Scientist: The target is an AMP-dependent synthetase and ligase from Simiduia, possibly just one domain, and the binder is a nanobody, numbered sequentially.

Target: MADKPLMPRIELQDGPASDVCRLRLRIEDDLFWFDGHFPDTPILPGVVQMNWARQLGFALWPECEWIRRASNLEVVKFQQVVRPGDSVELVLTLERDRQRLGFAYSAGEKHYSSGRLVVVA

Starting binder: QVQLVESGGGLVQAGGSLRLSCAASGSRFLVIEMGWYRQAPGKERELVAAIRNGRSIDYADSVKGRFTISRDNAKNTVYLQMNSLKPEDTAVYYCNFMIIDLPPRPIPRGPYWGKGTPVTVSS

Where is the site?

Colleague: It spans the target's Arg9 to Asp14 strand, a helix carrying Leu56, Ala59 and Leu60, and nearby loops. All structures and changes in binding here are computed, not measured.

Scientist: Take the binder's arginine 28 to isoleucine, glycine 54 to alanine and proline 106 to tyrosine. Arg28 forms salt bridges with target Glu28 and Asp30, Gly54 brushes target Gly15, and Pro106 rests on target Met7, Gln55 and Leu56. Worth it?

Colleague: Probably not; predicted binding falls sharply, with no reliable pose. Losing the salt bridges may hurt, but any swap could be responsible.

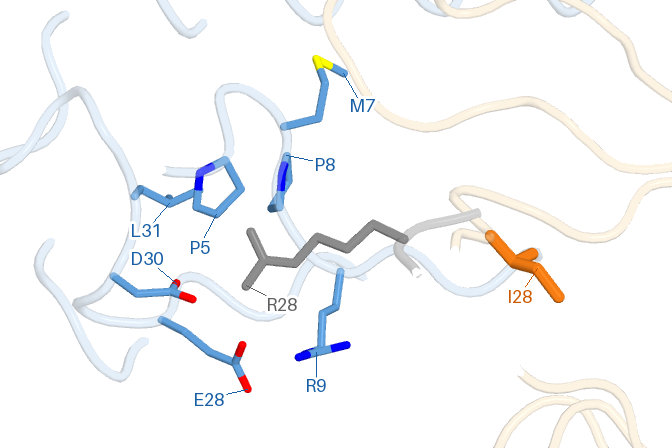
Arginine 28 to isoleucine, overlaid on the earlier pose near target Glu28 and Asp30, with the old side chain gray, the new orange and the target blue. In every panel, a dashed line is a polar contact in that particular model; the discussion ignores those that don't recur across predictions.

Scientist: Binder Arg55 pairs with target Asp14. With arginine 55 to valine, is the complex more or less stable?

Colleague: Less stable in the model, and its placement is uncertain. Valine presumably leaves the aspartate without a charged partner.

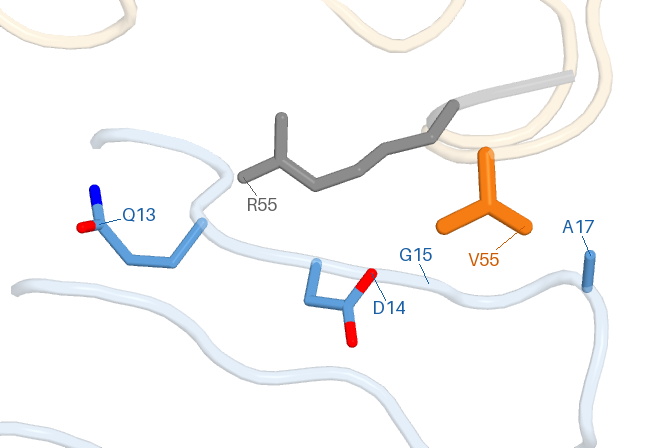
Arginine 55 to valine near target Gln13 and Asp14.

Scientist: Tell me what leucine 30 to phenylalanine plus isoleucine 107 to leucine does to affinity. Leu30 lies against target Ile10, Glu11, Leu12 and Leu23; Ile107 has no lasting contact.

Colleague: It raises predicted affinity, making this mutant the current lead. Phe30 trades target Glu11 and Leu12 for Leu56 and Leu60, while Leu107 meets Leu56 and Ala59. Either may help by covering the hydrophobic helix.

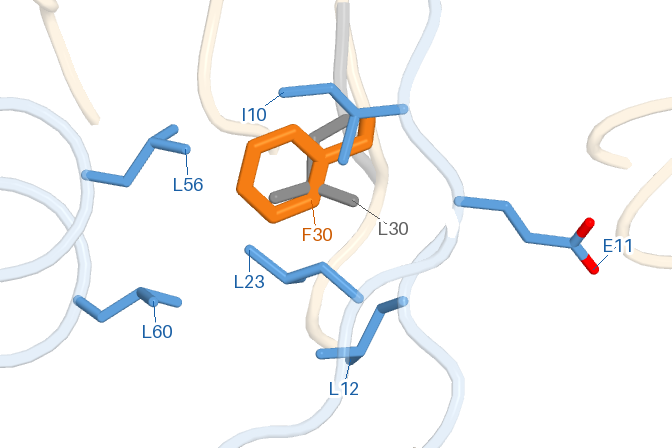
Leucine 30 to phenylalanine among target Ile10, Leu23, Leu56 and Leu60.

Scientist: How do arginine 28 to threonine, phenylalanine 30 to leucine and proline 104 to arginine change binding? They replace the salt-bridging arginine, the ring on the helix and a proline touching target Leu6.

Colleague: They erode predicted binding badly, leaving no trustworthy pose. The starting binder tolerates Leu30, so I suspect the other swaps more.

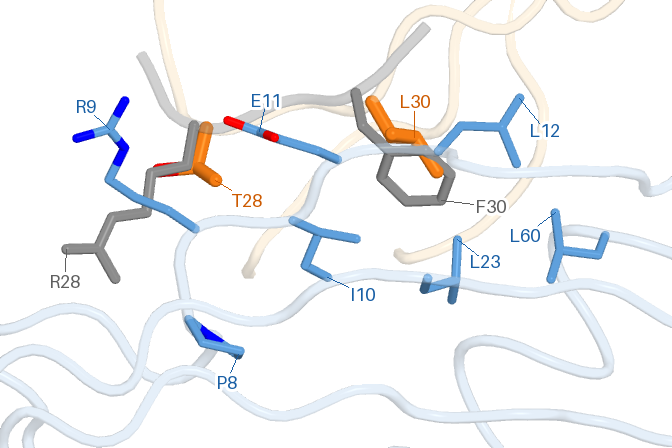
Phenylalanine 30 to leucine and arginine 28 to threonine near target Arg9, Ile10 and Leu23.

Scientist: Is phenylalanine 30 to isoleucine likely to strengthen binding? The ring touches target Ile10, Leu23, Leu56 and Leu60.

Colleague: No, it is predicted to be about neutral, so Phe30 stays. Ile30 keeps only target Ile10, but binder Pro103 gains target Leu6 and Met7, perhaps compensating.

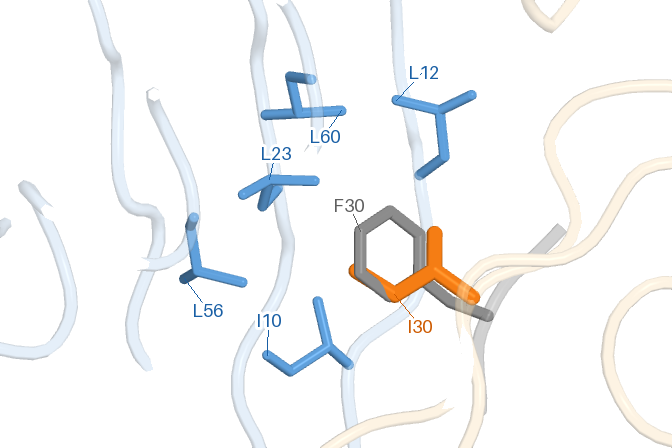
Phenylalanine 30 to isoleucine near target Ile10, Leu56 and Leu60.

Scientist: In CDR3, Ile100 sits against target Ala59 and Leu60. Is isoleucine 100 to leucine worth making?

Colleague: Probably not; a steep drop in binding is predicted, without a dependable pose. Both residues are equally large and nonpolar, so the position of isoleucine's branch may matter.

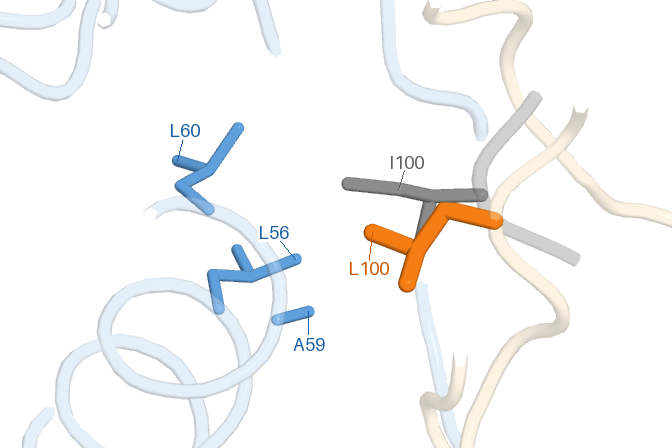
Isoleucine 100 to leucine beside target Ala59 and Leu60.

Scientist: Suppose phenylalanine 30 to leucine and isoleucine 100 to leucine, both at the helix, join arginine 105 to tyrosine. Arg105 grazes target Gln55. More or less stable?

Colleague: Far less stable computationally, with the pose unresolved. Leu100 does that alone, so we learn little about the others.

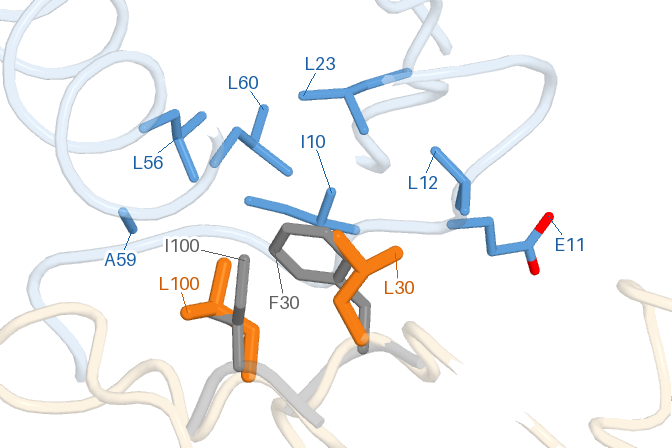
Phenylalanine 30 to leucine and isoleucine 100 to leucine near target Ile10, Ala59 and Leu60.

Scientist: In CDR2, Gly54 makes a backbone hydrogen bond with target Gly15. What does glycine 54 to asparagine do to affinity?

Colleague: It greatly lowers expected affinity, and no convincing pose emerges. The loop may need glycine's flexibility or lack of bulk, which would also fit the earlier alanine mutant.

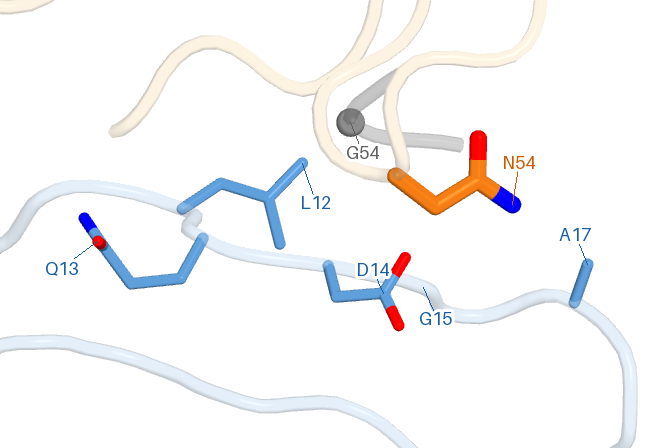
Glycine 54 to asparagine, overlaid on the earlier pose near target Asp14 and Gly15.

Scientist: Next door, Asn53 touches target Ala17. Explain briefly how asparagine 53 to glycine changes binding.

Colleague: It boosts predicted binding and becomes the current lead. Gly53 hydrogen-bonds to target Gly15, backbone to backbone; shedding the side chain probably lets the loop settle closer.

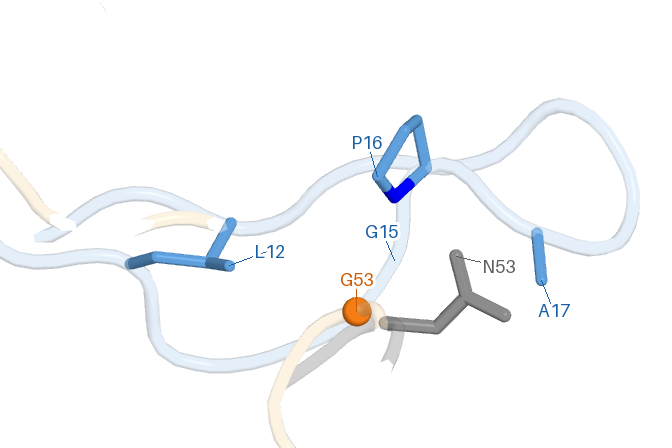
Asparagine 53 to glycine near target Gly15, Pro16 and Ala17.

Scientist: Might phenylalanine 29 to tryptophan, arginine 55 to tryptophan and leucine 107 to proline strengthen binding? Those residues now just skim target Ile10, Asp14 and Ala59, respectively.

Colleague: No, predicted binding is much weaker and the arrangement uncertain. Such light contacts explain little, though bulky rings or a stiffened loop could disturb the fit.

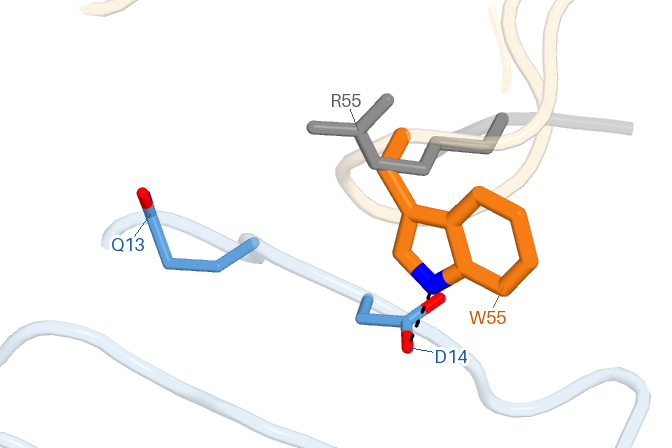
Arginine 55 to tryptophan near target Gln13 and Asp14.

Scientist: Consider isoleucine 100 to arginine, proline 106 to serine and leucine 107 to asparagine. Ile100 and Pro106 rest on the target helix; Leu107 brushes its Ala59. Worthwhile?

Colleague: Probably not; computed binding plunges, with no credible pose. Together they put polar groups against a largely hydrophobic surface, a plausible cause.

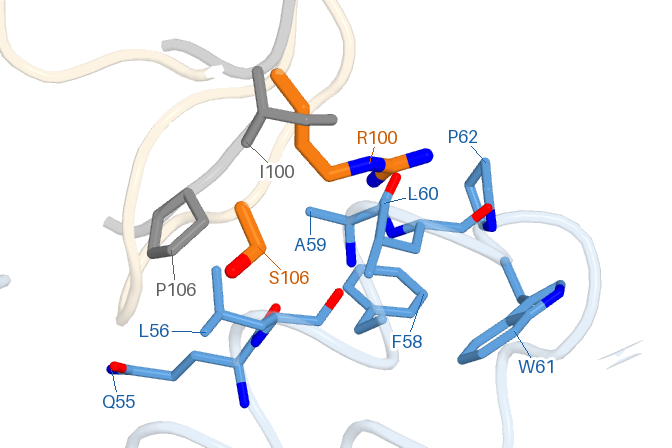
Isoleucine 100 to arginine and proline 106 to serine, overlaid on the earlier pose near target Leu56, Ala59 and Leu60.

Scientist: What about stability with phenylalanine 30 to isoleucine, arginine 52 to lysine and proline 103 to aspartate? Phe30 spans the target's strand and helix; the others lack steady contacts.

Colleague: The modelled complex is more stable, so all three swaps enter the current lead. Ile30 touches target Ile10 and Leu12, while Lys52 and Asp103 make no consistent contact. Binder Arg28 gains a hydrogen bond to target Met7's backbone, Pro108 shifts from target Ala59 to Pro62, and Gly53 loses its hydrogen bond. Ile30 alone was neutral earlier, so the benefit may be indirect.

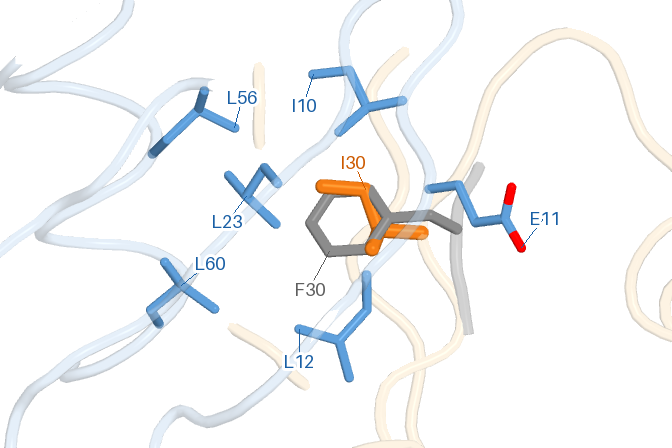
Phenylalanine 30 to isoleucine near target Ile10 and Leu12.

Scientist: Tell me how arginine 28 to glutamate with arginine 55 to serine affects affinity. The first arginine pairs with target Glu28 and Asp30, the second with Asp14.

Colleague: Predicted affinity drops heavily. The binder's new Glu28 merely grazes target Pro5, probably repelled by the nearby acids. Ser55 hydrogen-bonds to target Asp14 but cannot offset its charge.

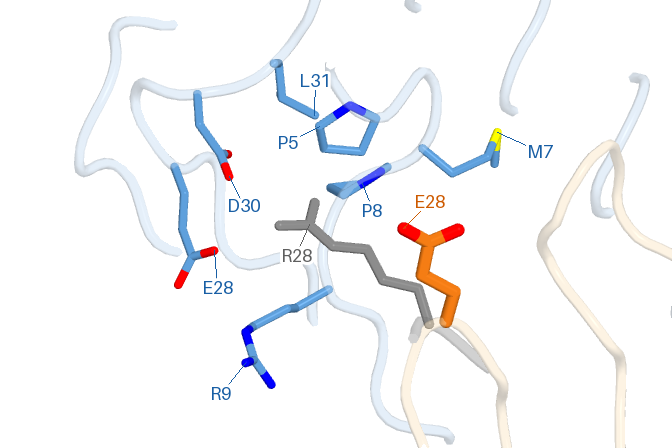
Arginine 28 to glutamate near target Pro5, Glu28 and Asp30.

Scientist: How do phenylalanine 29 to serine and arginine 109 to tyrosine alter binding? Phe29 skims target Ile10; Arg109 hydrogen-bonds to the backbone of target Ala59 and Leu60 and leans on Pro62.

Colleague: They severely erode modelled binding. Ser29 still skims target Ile10, but Tyr109 has no stable contact, and binder Arg28 loses its bond to target Met7. Releasing the helix end is a likely cause, though Ser29 may contribute.

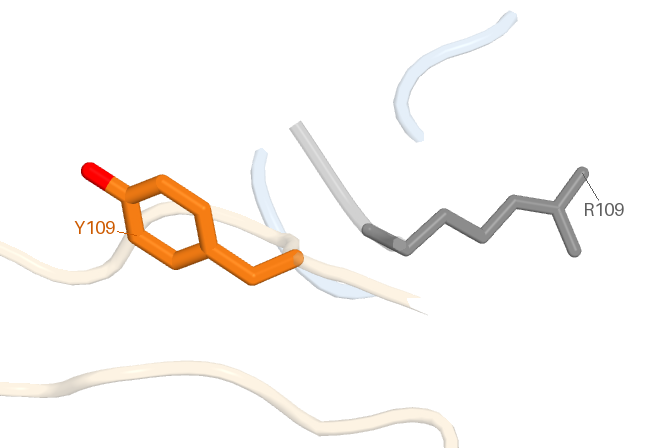
Arginine 109 to tyrosine, with the old binder overlaid on the new pose and no target residue near enough to draw.

Scientist: Binder Ile32 contacts target Leu12. Is isoleucine 32 to valine likely to strengthen binding?

Colleague: No, the prediction is far weaker binding. Val32 still touches target Leu12, but binder Ile30 loses that residue, Pro106 leaves target Leu56, and Arg109 loses its bond to target Ala59. The missing carbon may help support the surrounding packing.

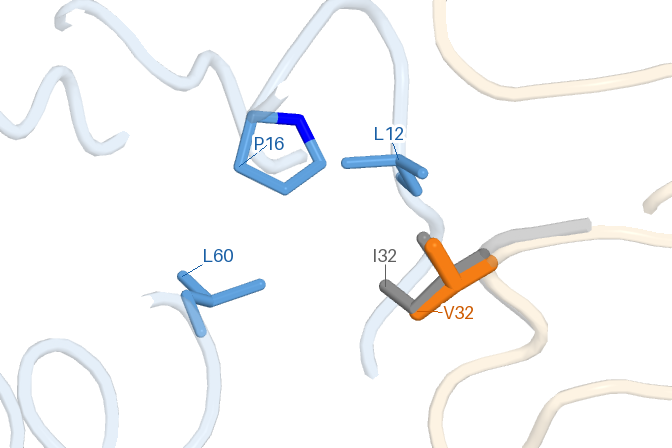
Isoleucine 32 to valine near target Leu12, Pro16 and Leu60.

Scientist: Which design comes out best overall?

Colleague: The current lead, carrying Ile30, Lys52, Gly53, Asp103 and Leu107. It is predicted to bind far better than the start, with a confidently modelled interface.

Final binder: QVQLVESGGGLVQAGGSLRLSCAASGSRFIVIEMGWYRQAPGKERELVAAIKGGRSIDYADSVKGRFTISRDNAKNTVYLQMNSLKPEDTAVYYCNFMIIDLDPRPLPRGPYWGKGTPVTVSS

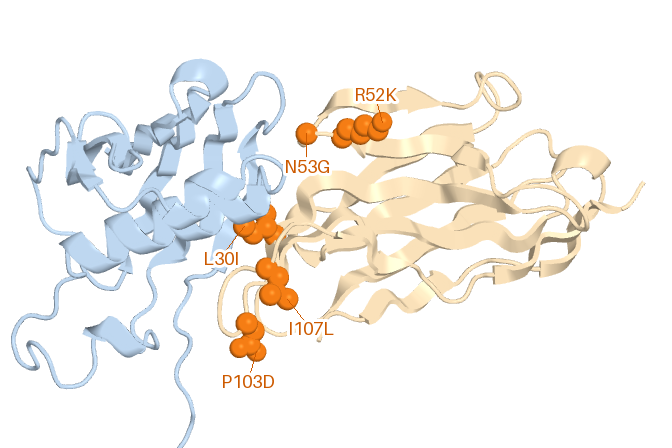
The final complex, with the target pale blue, the binder pale orange and side chains differing from the start as orange spheres.

Scientist: So what does this target want?

Colleague: The predictions favor a hydrophobic center with arginines around it. On the binder, that means isoleucine or phenylalanine at 30 and Ile32 against the target strand, Ile100 and Pro106 on the helix, and Leu102 on target Met7 and Ile10. Arg55 meets target Asp14, Arg28 meets target Glu28 and Asp30, and Arg109 holds the helix end, although 28, 106 and 109 only change alongside other swaps and 102 is untested. Glycine suits 53 and 54. The models argue against removing those arginines, adding polar groups over the helix, or making even conservative swaps at 32 and 100.